The site on thymidylate kinase poses a problem of mixed chemistry. Acidic and basic side chains lie close together, among aromatic rings and aliphatic patches, so a binder must cover nonpolar surface while accommodating the charges beside it. The binder here is a 64-residue miniprotein. All structures and binding effects described are computed predictions, not experimental findings.

Target sequence: MGKLIIIEGTDGSGKQTQTQKLYNRLVNNGINVKKISFPNYNSDASVLVKMYLSGKFGSKPTDVNAYTASTFYGIDRYASYKLEWEIEYLSDYVIISDRYTGSNMIHHGSKIDDEIEKEKYLNWLEDLEFNKFELPRPDLTIFLNVPIEYTFNLMKNRDNKFTGDSKKDIHERDEEYLKKSYYNALNIAREKNWKIINCVVDNNMLSIDDIHELIYDEVKELL

Starting binder: MKKKKSSDFKRAYLYYEDGGAVKLEMIRPDGETKVYNFADMDQAYEFVKVEYGEEVVKKIRFKR

The predicted pose of the binder on its target:
Amino acid sequence: MGKLIIIEGTDGSGKQTQTQKLYNRLVNNGINVKKISFPNYNSDASVLVKMYLSGKFGSKPTDVNAYTASTFYGIDRYASYKLEWEIEYLSDYVIISDRYTGSNMIHHGSKIDDEIEKEKYLNWLEDLEFNKFELPRPDLTIFLNVPIEYTFNLMKNRDNKFTGDSKKDIHERDEEYLKKSYYNALNIAREKNWKIINCVVDNNMLSIDDIHELIYDEVKELL
Amino acid sequence: MKKKKSSDFKRAYLYYEDGGAVKLEMIRPDGETKVYNFADMDQAYEFVKVEYGEEVVKKIRFKR
């Protein structure tokens, strides 16, 4: 039975780059490894995800509830497993995934305000995917953390030449929503015992290579 | 089966909407517009790369 390693992370954390670097290193070390990603947009099984993203079920994100949206992504993951990586996983491959079930926890679960309802959703999602669909559980989930405050500071530096109202209440409401979503996602990562890698140290983004080494330090303990 | 679209899109706009949702507008030369909603900016870029191709990713303009 193989190992399943998931890379999750906040916007701008470089998940795709880090997944590729980890893959390349494991291949160079002579390890049987397969890289996957979700949503699997090249698969026909992602059609409902694409319909959802394009507003076929409603133009507002709230027109489709978290449970329904999660089934579209879960079906995409099930088809990917059965069609593309089940054989490798059963043959002791290391599977490295850019996103997995945890992406729905972060993006849909973090938007549920009531803690009891959030817990019901998270438990339902795990039961659906790992018990009913019988998808492999991750052996390691890495969460690449770029603090939302760092992102806001970058955006403000680009906008500092404006004297008008564009910097005021409208931007503050968007920032407040994004901040709430970020901290809720971080809480989910902590509650699920994901390995959190802090990508910003002393107000500076770590280099791609530095972040890669932190990822590899976690992964090598599993191998 | 690939769902990649032609590289004939004229313009792509990516921006935050009220409430922090991410909107992508894909505009064809004839003015036809396709609108997508994403949970974050990374998902939008990943979608465009696979569905439309890397050359279309380079045409994305961030607004707002």

Each mutant is built on, and compared with, the baseline, meaning the best design so far.

## Mutant 1

In the p.Tyr16Arg, p.Ala39Trp variant, recognition of the target is predicted to be better. The binder's loop residue Ala39 touches only target His107, whereas tryptophan lies against Tyr73, Arg99, Ser103, Asn104, His107 and His108, and hydrogen-bonds to His108. The indole plausibly fills space that a methyl group leaves empty. Binder Arg16 trades contact with target Met155 for a salt bridge to Asp11, so either mutation may contribute. Both enter the baseline.

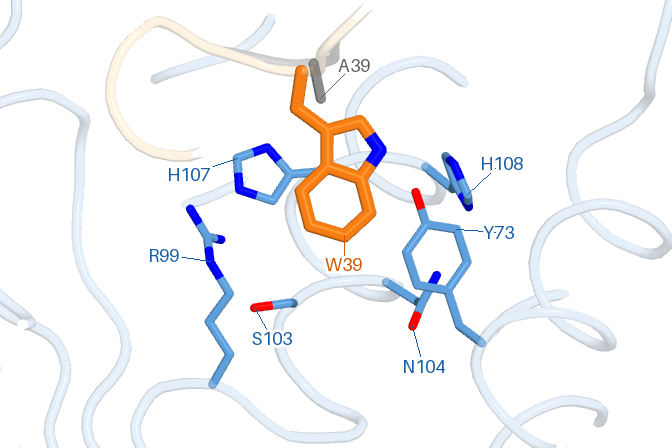
The p.Ala39Trp site, with the old side chain gray, the new one orange, and target Tyr73, Arg99, Ser103, Asn104, His107 and His108 blue. The close-ups each come from a single predicted structure, whose polar contacts are dashed; some don't hold up in repeat predictions, and the text doesn't count them.

## Mutant 2

With p.Asp18Asn and p.Phe38Leu, the binder is expected to bind no differently. The amide at binder position 18 removes a like-charge pairing with target Asp174, while the smaller strand residue Leu38 only grazes target Leu53. These effects may cancel, or both may be minor. The baseline stands.

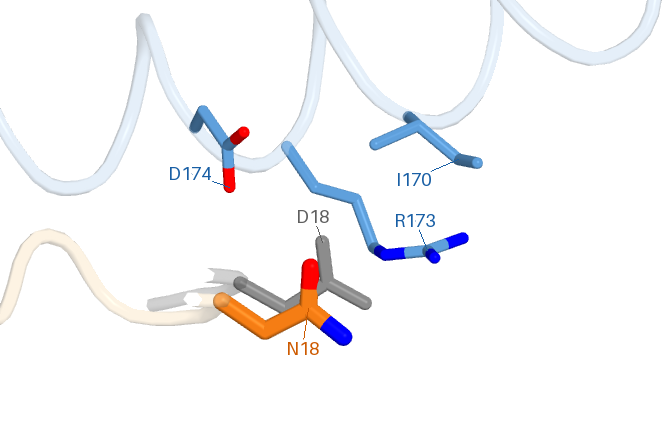
The p.Asp18Asn site with target Ile170, Arg173 and Asp174.

## Mutant 3

Our model suggests that p.Val35Gln, p.Gln43Leu, p.Glu51Pro and p.Arg64Lys together greatly hinder recognition. In the binder's helix, Leu43 gains contact with target Arg99 and His107, while Trp39 loses Tyr73, Arg99 and Ser103. Binder Pro51 forfeits the salt bridge to target Lys50 and, lacking an amide hydrogen, may disturb the helix. Positions 35 and 64 contribute little contact before or after. The mutant is discarded.

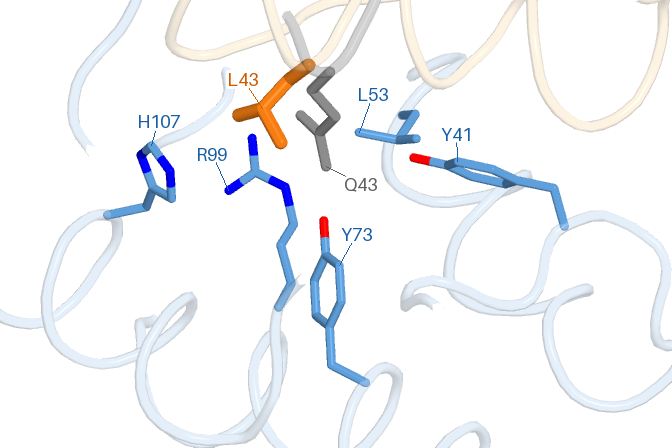
The p.Gln43Leu site with target Tyr41, Leu53, Tyr73, Arg99 and His107.

## Mutant 4

In the p.Met26Leu, p.Met41Tyr variant, predicted recognition improves. Binder position 26, on a strand, has no steady target contact in either form. Helix position 41 rests on target Asp11 and hydrogen-bonds to it through the backbone, just as before. Binder Asp18 gains a salt bridge to target Arg173, but the contacts at the mutated positions do not explain the improvement. Both mutations are carried forward.

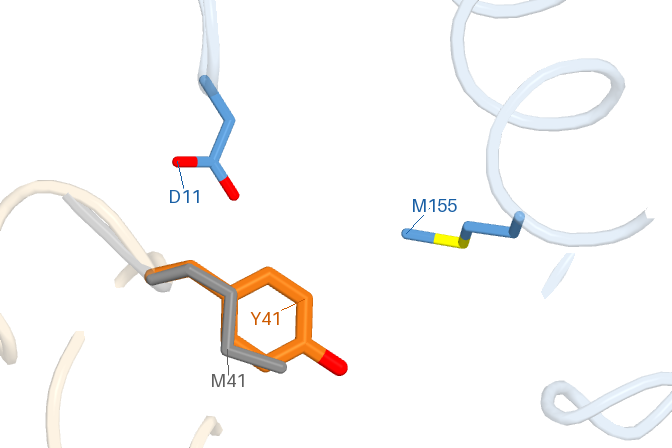
The p.Met41Tyr site with target Asp11 and Met155.

## Mutant 5

The pair p.Val50Tyr and p.Glu51Trp is predicted to make the binder bind worse. Binder Tyr50 adds packing and a hydrogen bond with target Asn42, and Trp51 lies against target Tyr41 and Lys50, but the salt bridge to Lys50 disappears. Two bulky rings may fit this part of the helix poorly despite touching more of the target. Neither is kept.

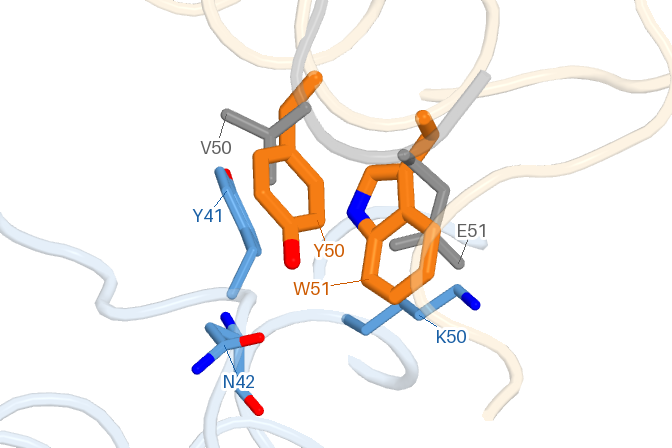
The p.Val50Tyr and p.Glu51Trp sites with target Tyr41, Asn42 and Lys50.

## Mutant 6

Our model suggests that p.Asp40Asn with p.Glu46Ser does not affect recognition. In the binder's loop, Asn40 replaces the salt bridge to target Arg99 with a hydrogen bond and removes a like charge beside Asp11. In the helix, Ser46 gives up bridges to target Lys15 and Arg99 but escapes the like charge of Asp98. Binder Asp42 now pairs with Arg99, perhaps compensating. The baseline is unchanged.

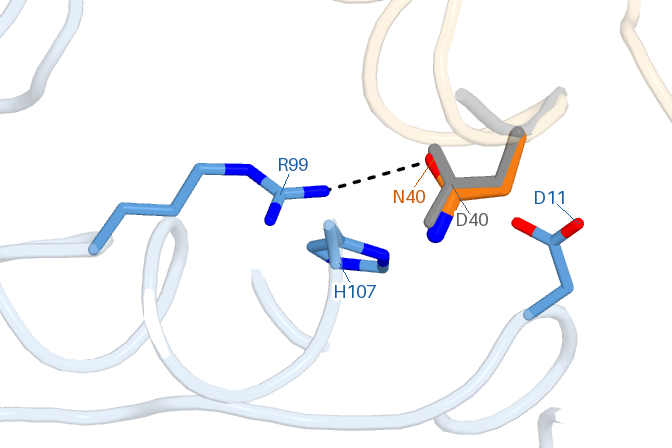
The p.Asp40Asn site with target Asp11, Arg99 and His107.

## Mutant 7

In the p.Ala21Leu, p.Asp40Gln variant, modelled recognition is intact, with no gain. Binder loop position 21 touches target Pro61 with either side chain. Binder Gln40 reaches target His107 and hydrogen-bonds to Arg99 and the Gly9 backbone. Meanwhile, binder Trp39 exchanges target Tyr73 and Arg99 for Pro61 and Lys111, so some movement of this ring seems tolerable. Neither mutation is retained.

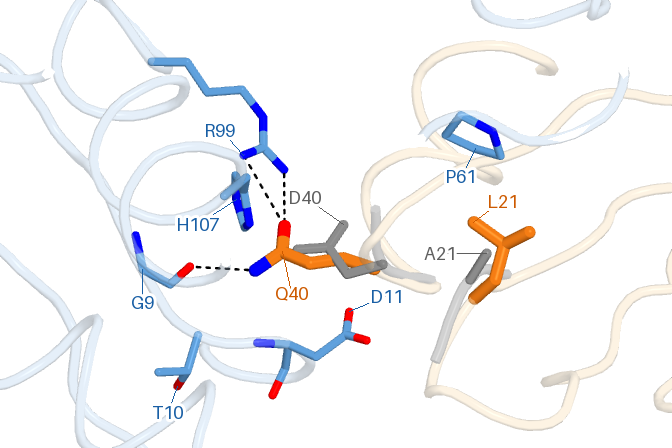
The p.Asp40Gln and p.Ala21Leu sites with target Gly9, Thr10, Asp11, Pro61, Arg99 and His107.

## Mutant 8

Carrying p.Asn37His and p.Asp40Glu, the binder is expected to bind about as well as the baseline, which stays in place. Binder His37 preserves its strand's backbone hydrogen bond with target Leu53 and adds contact with Pro61. Binder Glu40 reaches target His107 while keeping both the bridge to Arg99 and the like charge near Asp11. Position 40 appears to accept polar side chains of differing length.

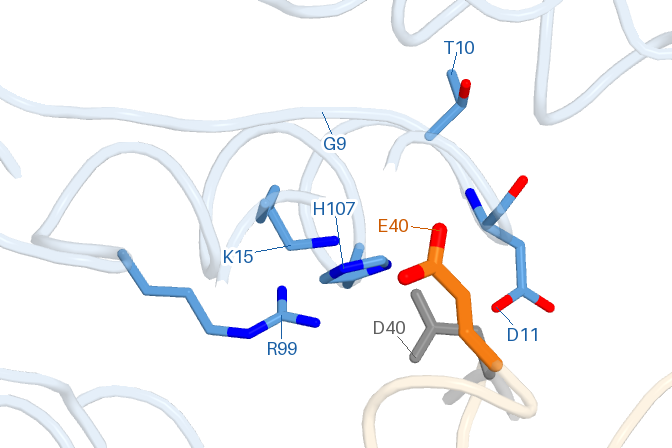
The p.Asp40Glu site with target Asp11, Lys15, Arg99 and His107.

## Mutant 9

Our model suggests that p.Lys5Gln, p.Glu46Arg, p.Glu51Asp and p.Phe62Trp jointly hinder recognition. Binder Arg46 loses the bridges to target Lys15 and Arg99, instead contacting Ser37, Pro39 and Tyr41. Since serine is tolerated here in mutant 6, added bulk or positive charge is a likelier problem than the lost bridges alone. Binder Asp51 still pairs with target Lys50, Trp62 largely leaves target Arg158, and position 5 has no steady contact. The set is rejected.

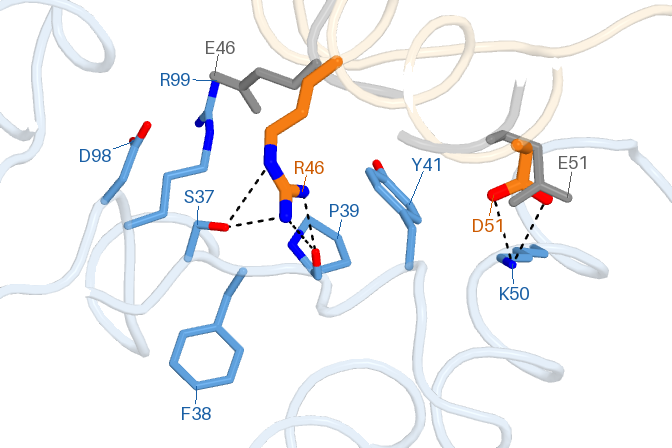
The p.Glu46Arg and p.Glu51Asp sites with target Ser37, Pro39, Tyr41, Lys50, Asp98 and Arg99.

## Mutant 10

In the p.Tyr36Ser, p.Tyr41Asp, p.Glu46Asp, p.Lys49Tyr variant, predicted recognition is much poorer. On the binder's strand, Ser36 loses most of the tyrosine's contact with target Leu53 and Ser54. In its helix, Asp41 places a negative charge beside target Asp11, Asp46 fails to bridge to Lys15 or Arg99, and Tyr49 finds no steady partner. Lost packing and added repulsion probably combine, and the baseline stands.

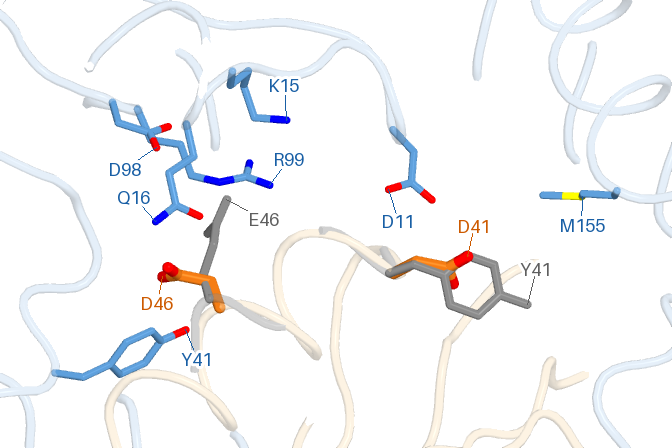
The p.Tyr41Asp and p.Glu46Asp sites with target Asp11, Lys15, Asp98 and Arg99.

## Mutant 11

Together, p.Gly20Met and p.Trp39Leu are predicted to make the binder bind far worse. Binder Leu39 retains target His107 and His108 but loses Tyr73, Arg99 and Ser103. Binder Met20 gains contact with target Thr62 and Tyr177. The result is consistent with a need for a broad ring at position 39, although replacing a loop glycine could also carry a cost. Both mutations are dropped.

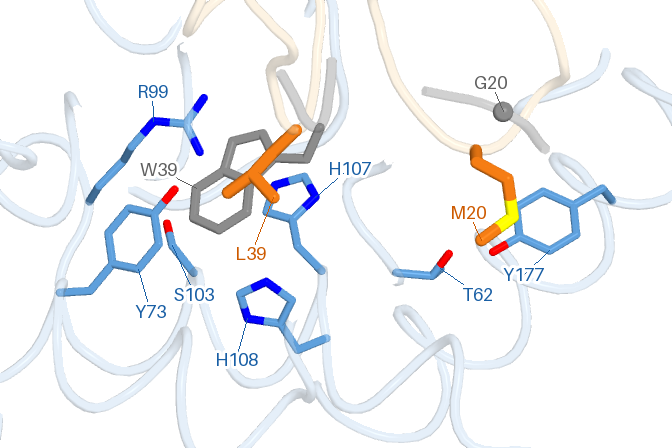
The p.Trp39Leu and p.Gly20Met sites with target Thr62, Tyr73, Arg99, Ser103, His107, His108 and Tyr177.

## Mutant 12

Our model suggests that p.Gly19Pro, p.Gly20Ser, p.Asn37His and p.Phe62Leu together enhance recognition. Binder Pro19 replaces a backbone hydrogen bond to target Tyr177 with packing against Asp174 and Tyr177, and Ser20 also meets that ring. Replacing both glycines may stiffen the loop as well. Binder His37 touches target Pro61 but loses the hydrogen bond to Ser59, and Leu62 leaves target Arg158. Because His37 brings no net gain in mutant 8, the loop is the likelier contributor, though it is not tested alone. All four join the baseline.

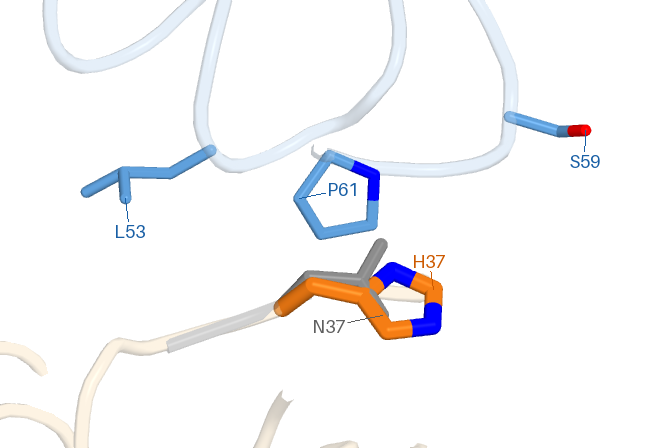
The p.Asn37His site with target Leu53, Ser59 and Pro61.

## Mutant 13

In the p.Arg16Met, p.Asp40Leu variant, recognition is computed to be poorer. Binder Met16 keeps the arginine's contact with target Leu178. Binder Leu40 touches target Asp11 and His107 but offers Arg99 no polar partner, unlike every residue tolerated there. That omission is a plausible cause, although the whole binder also shifts on the target. The baseline is retained.

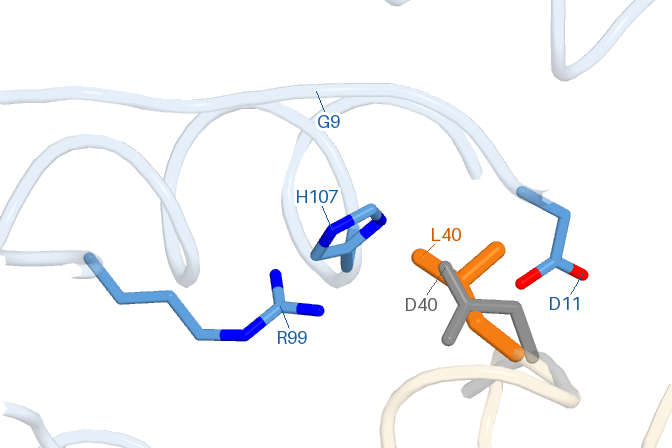
The p.Asp40Leu site with target Gly9, Asp11, Arg99 and His107.

## Mutant 14

With p.Lys49Asp and p.Arg64Ser, the binder is expected to bind much as before. Binder Lys49 only brushes target Gln16, and aspartate makes no steady contact. At the binder's C-terminus, Ser64 exchanges faint contacts with target Met155 and Asp159 for a hydrogen bond to Lys167. Both positions appear peripheral, and neither mutation is adopted.

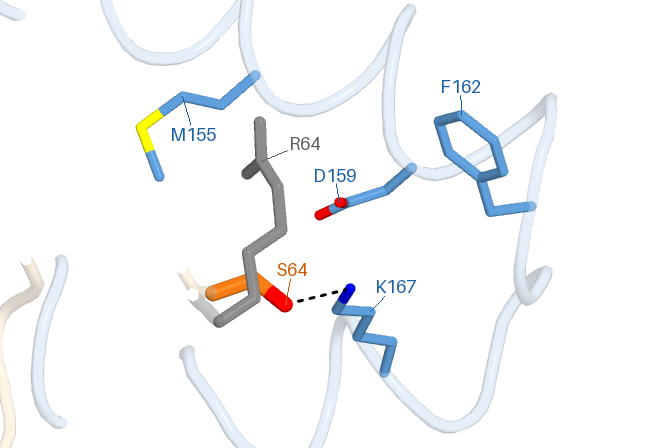
The p.Arg64Ser site with target Met155, Asp159, Phe162 and Lys167.

## Mutant 15

Our model suggests that p.Arg16Ile, p.Tyr36Leu, p.Tyr41Lys and p.Glu46Phe together severely hinder recognition. Binder Ile16 loses target Leu178, while Leu36 keeps Leu53 and Ser54. Binder Phe46 abandons its salt bridges to lie against target Ser37 and Tyr41, perhaps an awkward fit near so many charges. Binder Lys41 gains a bridge to target Asp11, but this apparently favorable pairing does not rescue the combination, which is discarded.

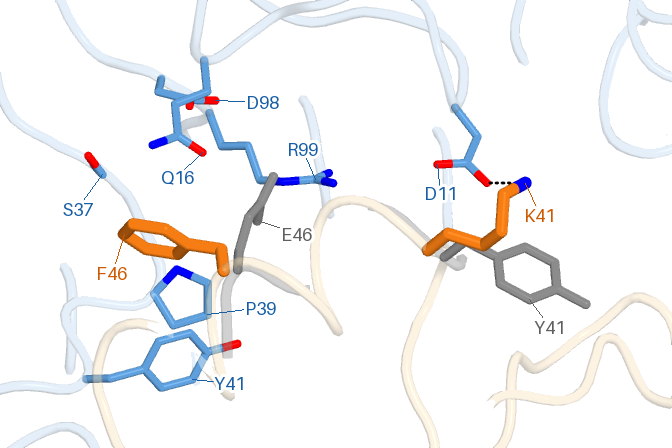
The p.Glu46Phe and p.Tyr41Lys sites with target Asp11, Ser37, Tyr41, Asp98 and Arg99.

## Mutant 16

In the p.Pro19Asn, p.Phe38Ala, p.Glu46Lys, p.Val50Thr variant, predicted recognition is far poorer. Binder Asn19 loses target Asp174 and scarcely reaches Tyr177, and Ala38 pulls back from Leu53. Binder Lys46, like arginine earlier, contacts target Ser37 and Tyr41 in place of Lys15 and Arg99. Binder Thr50 still touches target Tyr41. Reduced packing and charge reversal may both contribute, and the baseline stands.

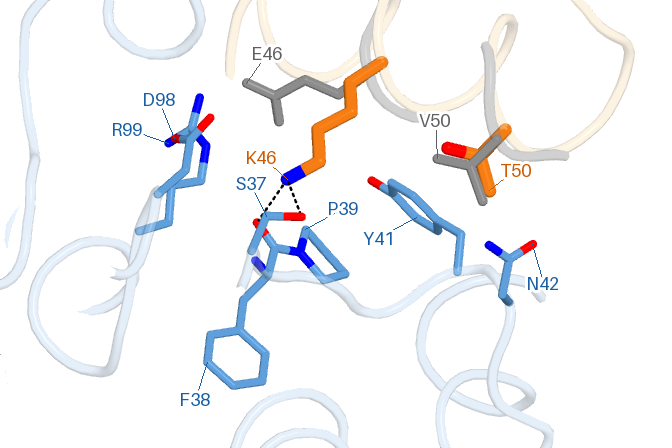
The p.Glu46Lys and p.Val50Thr sites with target Ser37, Pro39, Tyr41, Asn42, Asp98 and Arg99.

## What the target asks of a binder

The best design is mutant 12, which carries p.Tyr16Arg, p.Gly19Pro, p.Gly20Ser, p.Met26Leu, p.Asn37His, p.Ala39Trp, p.Met41Tyr and p.Phe62Leu. It is predicted to bind far better than the starting binder, with a confidently modelled interface.

Final binder: MKKKKSSDFKRAYLYREDPSAVKLELIRPDGETKVYHFWDYDQAYEFVKVEYGEEVVKKIRLKR

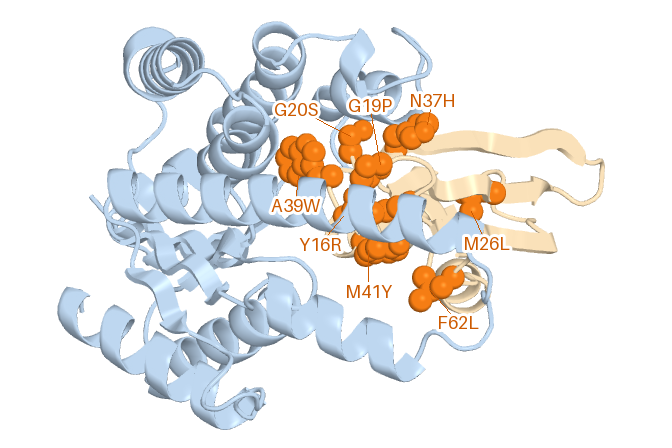
The final complex, with the target pale blue, the binder pale orange, and side chains that differ from the start as orange spheres.

The predictions favor a large aromatic residue at binder position 39, where tryptophan spans target Tyr73, Arg99, His107 and His108. Beside it, position 40 accepts an acid or an amide able to engage target Arg99, and Tyr41 and Asp42 hydrogen-bond to target Asp11 through the backbone. On the binder's strand, Tyr36 and Phe38 cover target Leu53, with a backbone hydrogen bond from position 37. In the loop, binder Pro19 and Ser20 meet target Tyr177, and Arg16 meets Leu178. Along the helix, binder Phe47 and Val50 rest on target Tyr41, Glu51 pairs with Lys50, and Glu46 bridges Lys15 and Arg99, although serine can serve there in one context.

The predictions disfavor mutants with leucine at binder position 39 or 40, a replacement for Tyr36, a charge at 41, a basic or aromatic residue at 46, proline at 51, or rings at both 50 and 51. Each of these occurs alongside other mutations, so the cautions apply most firmly to the combinations tested.